Interviewer: The target is a phasin family protein from Alphaproteobacteria. Its sequence, possibly just one domain, is: MIKSFEDFQIVGKDNFDASVASVTAMTKGFQTMAAEMADYSRKALEESTKAVETVMAAKSVDKAVEAQQTFAKQAYEGYLGEMNKLGEIYLNAAKEAYKPFEAQLAQFNGKVAGK

The starting design is an 84-residue minibinder: DDDDDDDDEIKKTKKAAIRSIFNWAWKGIAAPKNFVLSMISPASPNNPNPDEPEAAREVVIAIFKKAKKELDKLERKALKKVDD

Computed backbone of the complex, before any changes:
């Protein structure tokens, strides 16, 4: 337990350090999500351009429709994959943001048990 | 007459396919963008430093705006080229 002003100051500093580490981990997660969005958007532009080129080269109605339908399937699958990736990035960031508080709790429990 | 009708139908189908492709590309970007913005949103009155989440939101919004602008440009160019 906190028995003196020095003990209070040590606990306060540890809470501040854990909070800073937690915010840093979440900020890194947000940056990773933004980078993933940039990459996904670039790939979506590339795939749409390829699909349009296939449509432009089509010599029949059937071929033009096929190109559009193929792209629609690929776009839907790409969307589902991107949602999974973003969800995983968020969950990992949340786990990293919690780790500093887990370490602080373990230290507190060890200190109490030591008595 | 028949050749003109066939050419018109193919051009009409190509334009519809192009519009559909860009609509799918747009939807495929917009939904993940909305998800990311909801995850970054600092809807906490207890957060005394909202600048970091807001900066990340601004980056995501900028990526989306750029992608939309490029998709619209590509769509207009492709639709015009069908008429050529």
């Amino acid at each position: 337990m906190i028995k003196s002003f020095e003990d209070f100051q040590i606990v306060g500093k540890d809470n501040f350090d854990a909070s800073v580490a937690s915010v840093t981990a979440m900020t890194k997660g947000f940056q990773t999500m933004a980078a993933e969005m940039a990459d996904y958007s670039r790939k979506a532009l590339e795939e749409s351009t390829k699909a349009v080129e296939t449509v432009m080269a089509a010599k029949s109605v059937d071929k033009a429709v096929e190109a559009q339908q193929t792209f629609a399937k690929q776009a839907y699958e790409g969307y589902l994959g991107e949602m999974n990736k973003l969800g995983e990035i968020y969950l990992n960031a949340a786990k990293e943001a919690y780790k500093p508080f887990e370490a602080q709790l373990a230290q507190f429990n060890g200190k109490v048990a030591g008595k | 007459d028949d050749d003109d009708d066939d050419d018109d139908e193919i051009k009409k189908t190509k334009k519809a396919a192009i519009r559909s492709i860009f609509n799918w590309a747009w939807k495929g970007i917009a939904a993940p963008k909305n998800f990311v913005l909801s995850m970054i949103s600092p809807a906490s009155p207890n957060n005394p430093n909202p600048d970091e989440p807001e900066a990340a939101r601004e980056v995501v919004i900028a990526i989306f705006k750029k992608a939309k602008k490029e998709l619209d440009k590509l769509e207009r160019k492709a639709l015009k080229k069908v008429d050529d």

What does the site look like?

Designer: It is a long, mostly helical and largely hydrophobic surface, running from target Val23 to Tyr90 with a loop at Ala58 to Ser60. Two binder helices lie against it. Structures and shifts in binding alike are computed, with no measurement to confirm them. Each candidate edits the incumbent, the best binder so far.

Interviewer: Take I21Y, I29W, M39V and I63W. Binder Ile21 sits among target Ser48, Ala51, Val52, Gln68 and Phe71. The others touch Ser41 and Ala44, Met33 and Tyr90, and Ala34 and Ala38, respectively. Can I order this without losing binding?

Designer: No, predicted binding drops sharply. Binder Tyr21 hydrogen-bonds to target Ser48 but leaves Val52 and Gln68, while binder Trp24 and Ala25 lose target Phe71. The added aromatic bulk may push the helices apart.

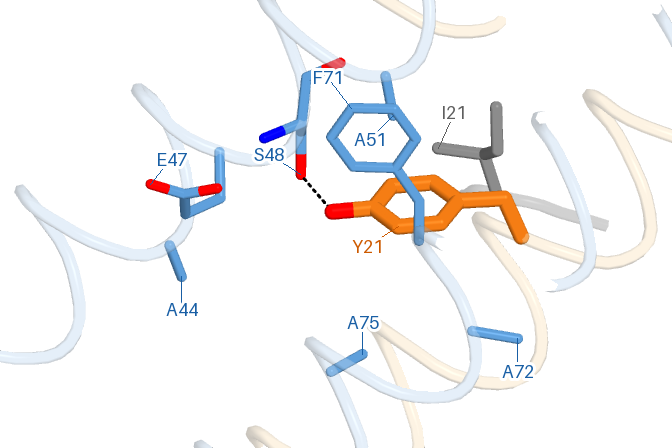
I21Y near target Ser48, Ala51 and Phe71, with the old side chain gray, the new one orange and target residues blue. Throughout, dashed lines are the polar contacts of just the one model drawn; the text follows the consensus of the predictions, so the two can differ.

Interviewer: Next are A17E, I21F and G28I. Binder Ala17 touches target Val55 and Gln68, and Gly28's backbone hydrogen-bonds to target Tyr40. Does this retain, exceed or fall short of the incumbent's binding?

Designer: It is predicted to fall far short. The binder has no reliable placement, so contacts cannot explain why. Another ring at 21 is one suspect.

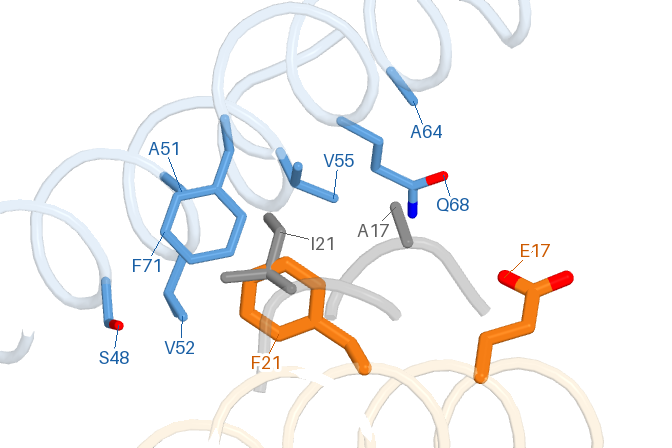
I21F and A17E near target Val52, Val55, Gln68 and Phe71.

Interviewer: Binder Trp24 covers target Phe71, Ala72 and Ala75, Ala25 meets Phe71, and Phe35 meets Met83 and Leu86. Tighter or looser after W24H, A25G and F35L?

Designer: Looser, in the prediction. Position 24 loses target Ala75, 35 loses Leu86, and 25 only grazes Phe71. Smaller side chains cover less surface, and glycine may also weaken the helix.

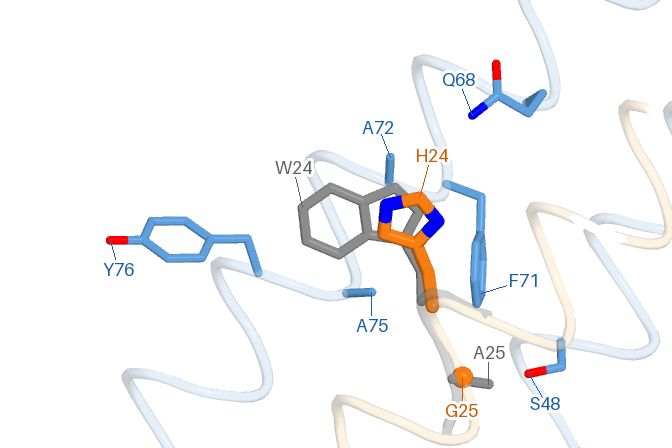
W24H and A25G beside target Phe71, Ala72 and Ala75.

Interviewer: Is it safe to order A25P, P32L and A67P? Besides Ala25, these replace binder Pro32, against target Met37, Tyr79, Glu82 and Met83, and Ala67, which brushes Ser41 and Leu45.

Designer: No, expect a large loss. Binder Leu32 reaches target Tyr40 and Leu86, but Gly28's hydrogen bond disappears. Proline cannot donate a backbone hydrogen bond, so adding one to each helix probably distorts them.

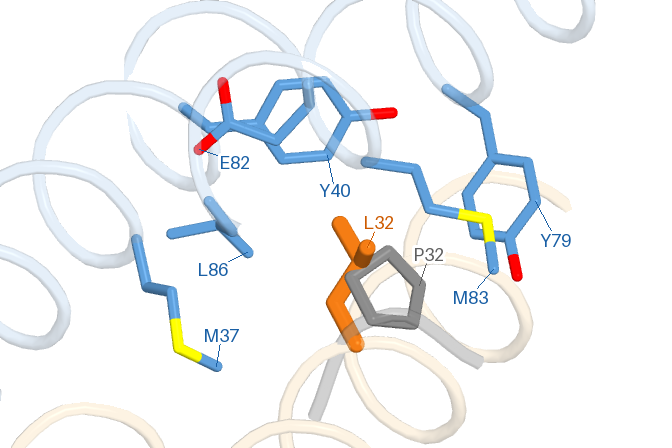
P32L among target Tyr40, Tyr79, Met83 and Leu86.

Interviewer: How do I18G, F35L, L71I and L74Y compare with the incumbent? Binder Ile18 rests on target Val55, Leu71 rests on Leu45, and Leu74 grazes Leu45 and Thr49.

Designer: They fall far short in predicted binding. Binder Tyr74 settles against target Leu45 and Thr49, but Gly18 holds nothing steadily, Ile71 nearly leaves Leu45, and Leu35 again misses Leu86. Lost hydrophobic packing probably outweighs the gain.

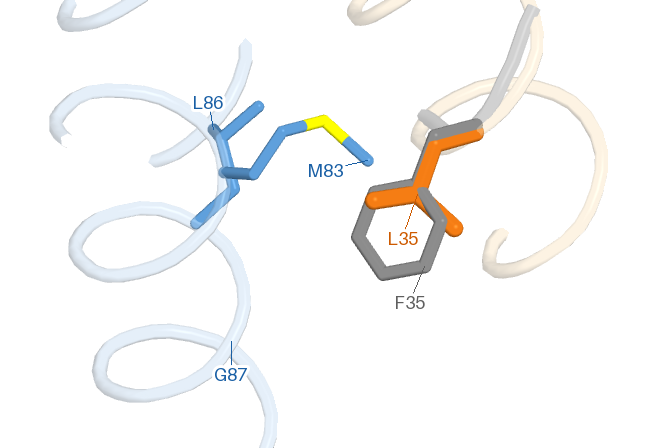
F35L beside target Met83, Leu86 and Gly87.

Interviewer: Binder Thr13 touches target Val61, Lys14 hydrogen-bonds to the backbone of Met56 and Ala58, and Ser20 to Gln68. Tighter or looser with T13S, K14I, S20H and I21M?

Designer: Much looser, as modelled. The hydrogen bonds at 14 and 20 vanish, and binder Met21 trades target Ser48 for Val55. Isoleucine offers no side-chain donor to the target's carbonyls, which may contribute.

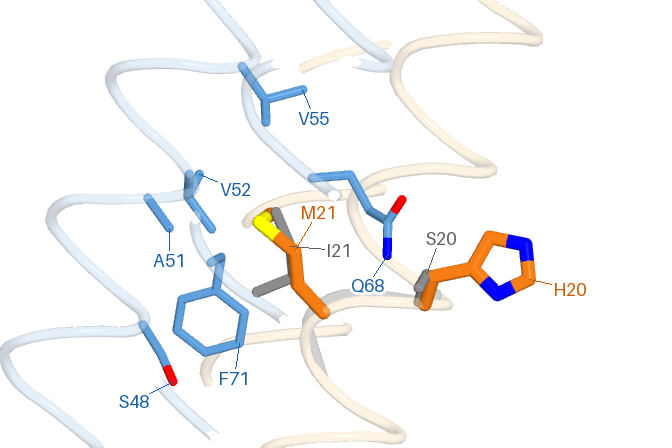
I21M and S20H near target Val52, Val55, Gln68 and Phe71.

Interviewer: Can I order A17Q, W24T and G28I without worry? They replace the alanine on target Val55 and Gln68, the tryptophan over Phe71, Ala72 and Ala75, and the glycine bonded to Tyr40.

Designer: Yes, predicted binding improves, and this becomes the incumbent. Binder Gln17 adds target Ala64 and Val65. Thr24 keeps only Phe71, while Ile28 covers Ala75 and Tyr79 and retains its backbone bond. Shrinking 24 may make room for 28, though no edit is isolated.

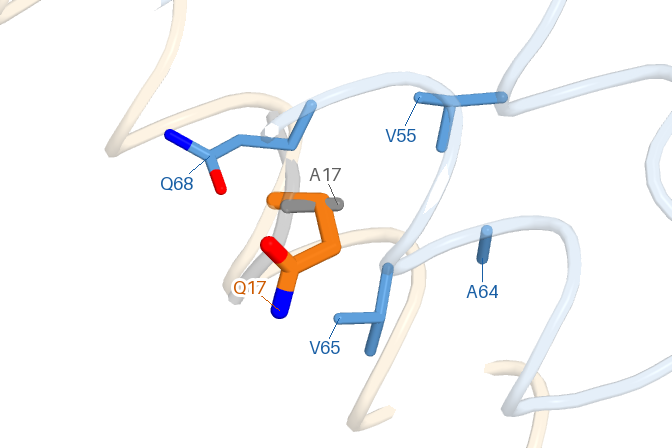
A17Q among target Val55, Ala64, Val65 and Gln68.

Interviewer: Where do I10L, K14Q and S20N stand against this incumbent? Binder Ile10 skims target Lys59 and Val61, while Lys14 and Ser20 make their hydrogen bonds.

Designer: They retain its predicted binding, so it stays. Binder Leu10 meets target Lys59 and Ser60, and Asn20 loses the Gln68 bond. Gln14 bonds to the backbone of target Val55, Met56 and Ala58, suggesting that a neutral donor can replace lysine.

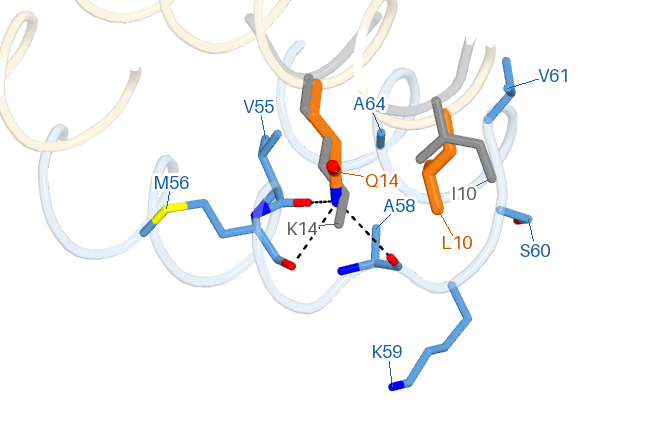
K14Q and I10L along target Val55, Met56, Ala58, Lys59 and Ser60.

Interviewer: Binder Ile28 covers target Ala75 and Tyr79, Met39 touches Met33 and Tyr90, and Asn46, in the loop, brushes Ser19 and Val23. Tighter or looser after I28G, M39L and N46G?

Designer: Neither, by the prediction. Binder Leu39 keeps methionine's partners, Gly46 has no lasting contact, and Gly28 keeps only the backbone bond. Ile28's packing therefore seems unlikely to explain the earlier gain alone.

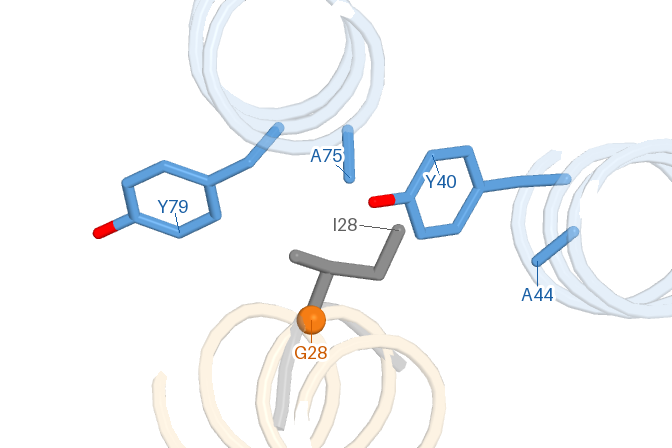
I28G near target Tyr40, Ala75 and Tyr79.

Interviewer: Could I order I10M, T13E, A25I and I28L and keep binding? Binder Ile10 and Thr13 lie by target Val61, Ala25 now grazes Ser48 and Phe71, and Ile28 covers Ala75 and Tyr79.

Designer: No, predicted binding drops. Binder Ile25 gains target Ala44 and Leu28 gains Tyr76, but neighboring Phe22 and Ile29 lose target Ser48 and Ser41. Bulk at 25 might shift the helix, although the contacts don't settle it.

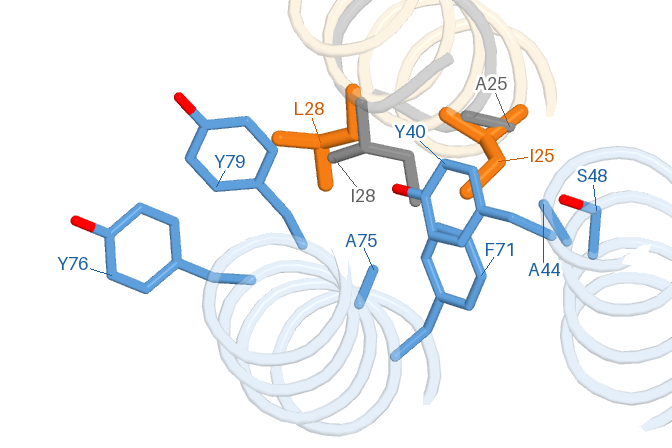
I28L and A25I near target Ala44, Phe71, Tyr76 and Tyr79.

Interviewer: Do I10A, K14R and K81P match, beat or trail the incumbent? Binder Ile10 and Lys14 face the target loop, and Lys81 lies on target Met56.

Designer: They trail it badly in the prediction. Binder Ala10 and Pro81 make no stable contact, and Arg14 loses the backbone bonds. Arginine is a donor, but its shape may not suit this spot, and proline could disrupt the second helix.

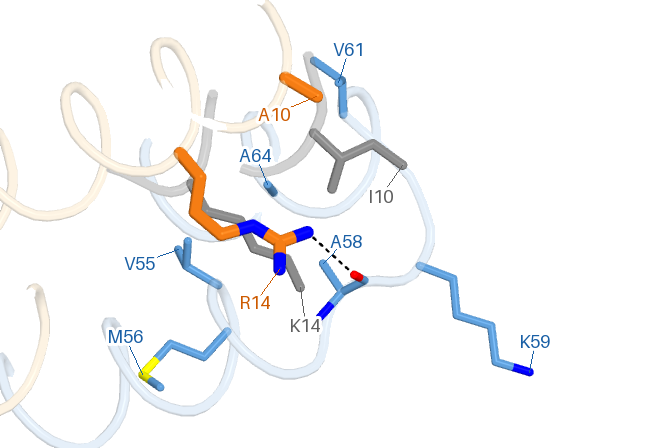
K14R and I10A near target Met56, Ala58, Lys59 and Val61.

Interviewer: Binder Ala56 grazes target Phe30, and Leu71 and Leu74 lie by Leu45. Tighter or looser with A56S, L71F and L74M?

Designer: Neither, as computed. Binder Ser56 contacts target Phe30, Phe71 adds target Ala44, and Met74 rests on Leu45. This patch seems to accept different nonpolar shapes without rewarding them.

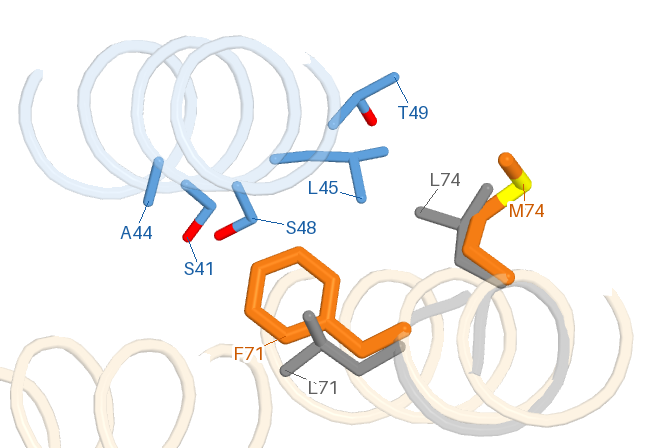
L71F and L74M beside target Ala44, Leu45 and Thr49.

Interviewer: What about ordering I10L, I29L, M39L and P53F? Binder Ile10 skims the target loop, Ile29 touches Ser41 and Ala44, Met39 touches Met33 and Tyr90, and Pro53 now lacks a steady partner.

Designer: Binding is predicted to improve, making this the incumbent. Binder Phe53 spreads over target Val23, Met26, Thr27 and Phe30. Leu10 meets Lys59 through Val61, Leu29 swaps Ala44 for Tyr40, and Leu39 keeps its partners. Covering that hydrophobic patch with a ring is a plausible cause, though all the edits arrive together.

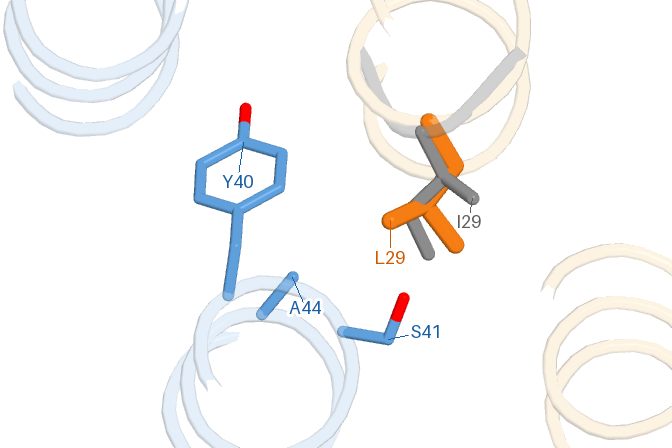
I29L beside target Tyr40, Ser41 and Ala44.

Interviewer: Compare K14Q, Q17A and V36I with that. Binder Lys14 bonds to the target backbone, Gln17 touches target Val55, Ala64, Val65 and Gln68, and Val36 touches Met33, Met37 and Leu86.

Designer: Predicted binding is retained. Binder Gln14 still bonds to the backbone, Ile36 keeps valine's partners, and Ala17 gives up target Ala64 and Val65. Glutamine's reach at 17 looks dispensable here.

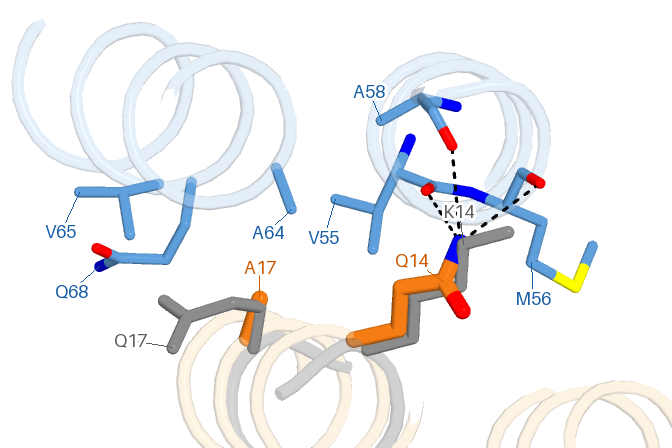
K14Q and Q17A near target Val55, Met56, Ala64 and Gln68.

Interviewer: Binder Phe22 touches target Val52, Pro50 touches Val23, and Phe64 has no regular partner. Tighter or looser after F22I, P50L and F64V?

Designer: Neither, in the model. Binder Ile22 only grazes target Val52, Leu50 leaves Val23, and Val64 brushes Met37. These contacts appear peripheral.

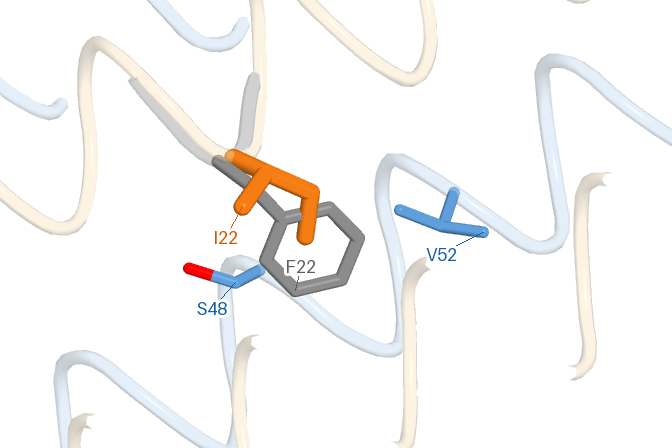
F22I near target Ser48 and Val52.

Interviewer: Can I safely order F22I and V36I with E52K, which replaces a glutamate lying against target Thr27?

Designer: Yes, binding is expected to hold steady. Binder Ile22 and Ile36 behave as before, and Lys52 leaves target Thr27 to skim Val23. Tolerating a reversed charge suggests that no important salt bridge forms there.

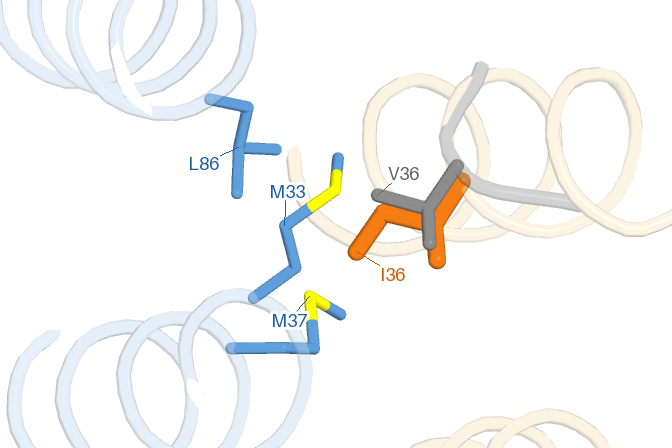
V36I among target Met33, Met37 and Leu86.

Interviewer: How do I21Y, F22I, A78V and V82S measure up? Binder Ile21 sits between target Val52 and Phe71, Phe22 touches Val52, Ala78 grazes Val52 and Met56, and Val82 touches Met56.

Designer: They are predicted to fall far short, with no dependable binding arrangement to inspect. F22I is tolerated elsewhere, whereas every candidate replacing Ile21 fares badly, so I suspect the tyrosine without being able to isolate it.

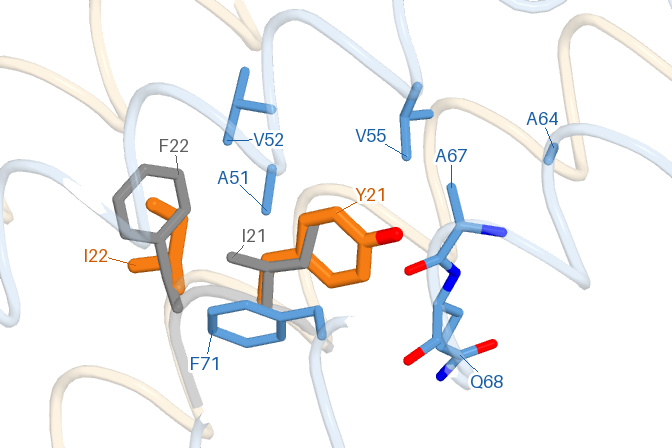
I21Y and F22I near target Val52, Val55, Gln68 and Phe71.

Interviewer: Binder Leu10 lies on the target loop, Gln17 spans Val55 to Gln68, Glu52 touches Thr27, and Leu71 touches Leu45. Tighter or looser with L10A, Q17V, E52R and L71Y?

Designer: Far looser, by the prediction. Binder Arg52 moves to target Val23 and Tyr71 bonds to the backbone of Ser41 and Leu45. But Ala10 lets go, Val17 loses target Ala64 and Val65, and Ser20 and Ile21 lose packing against Gln68. Valine's branching, awkward in helices, and the shortened 10 may unseat this end.

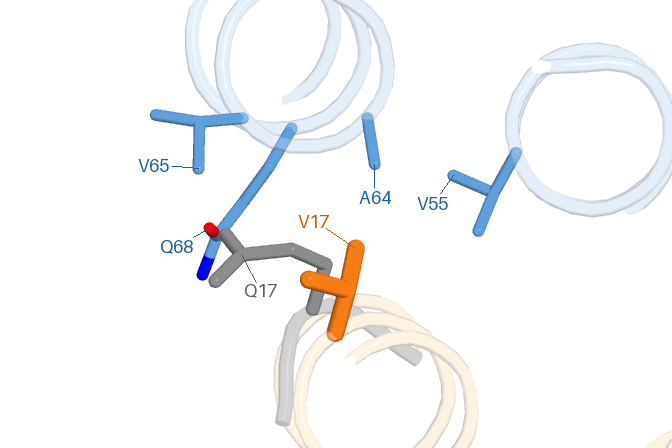
Q17V near target Val55, Ala64, Val65 and Gln68.

Interviewer: Would ordering E9D, Q17L, S20A and V82A cost binding? Binder Glu9 grazes target Val61, Gln17 spans Val55 to Gln68, Ser20 bonds to Gln68, and Val82 touches Met56.

Designer: Predicted binding holds steady. Binder Leu17 keeps glutamine's partners, Ala20 touches target Gln68 without bonding, and Asp9 and Ala82 largely withdraw. Neither polarity at 17 nor the bond at 20 seems essential.

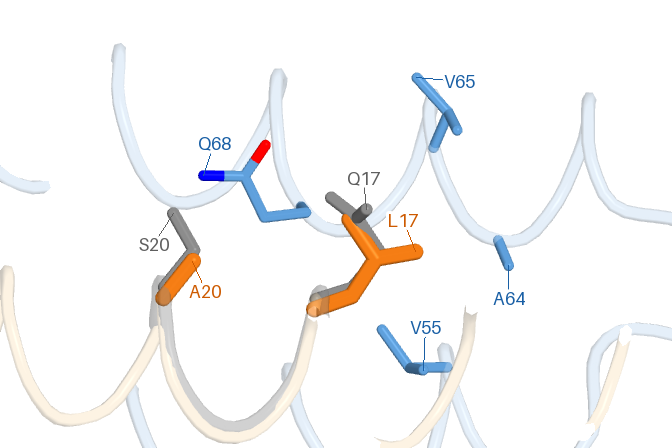
Q17L and S20A beside target Val55, Ala64, Val65 and Gln68.

Interviewer: Which design comes out best?

Designer: The incumbent carrying A17Q, W24T and G28I, followed by I10L, I29L, M39L and P53F. It is predicted to bind far better than the start, with a confidently modelled interface. Its sequence is: DDDDDDDDELKKTKKAQIRSIFNTAWKILAAPKNFVLSLISPASPNNPNPDEFEAAREVVIAIFKKAKKELDKLERKALKKVDD

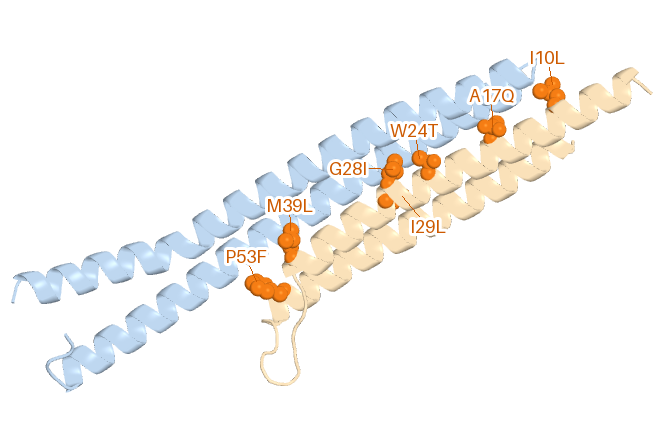
The final complex, target pale blue and binder pale orange, with side chains that differ from the start as orange spheres.

Interviewer: So what does this target want?

Designer: The predictions favor a long hydrophobic contact, bearing in mind that edits always come in groups. On the binder, keep Ile21 between target Val52 and Phe71, Ile18 on Val55, and Phe35 on Met83 and Leu86. Give 14 a lysine or glutamine to bond with the target backbone around Met56, and put leucine at 10 against the loop. Favor small residues at 24 and 25, aliphatic ones at 29, 36 and 39, and phenylalanine at 53 over target Met26 and Phe30. Position 17 accepts glutamine, leucine or alanine.

The predictions disfavor candidates with rings or methionine at 21, alanine at 10, isoleucine or arginine at 14, glycine at 18, or new prolines within the helices.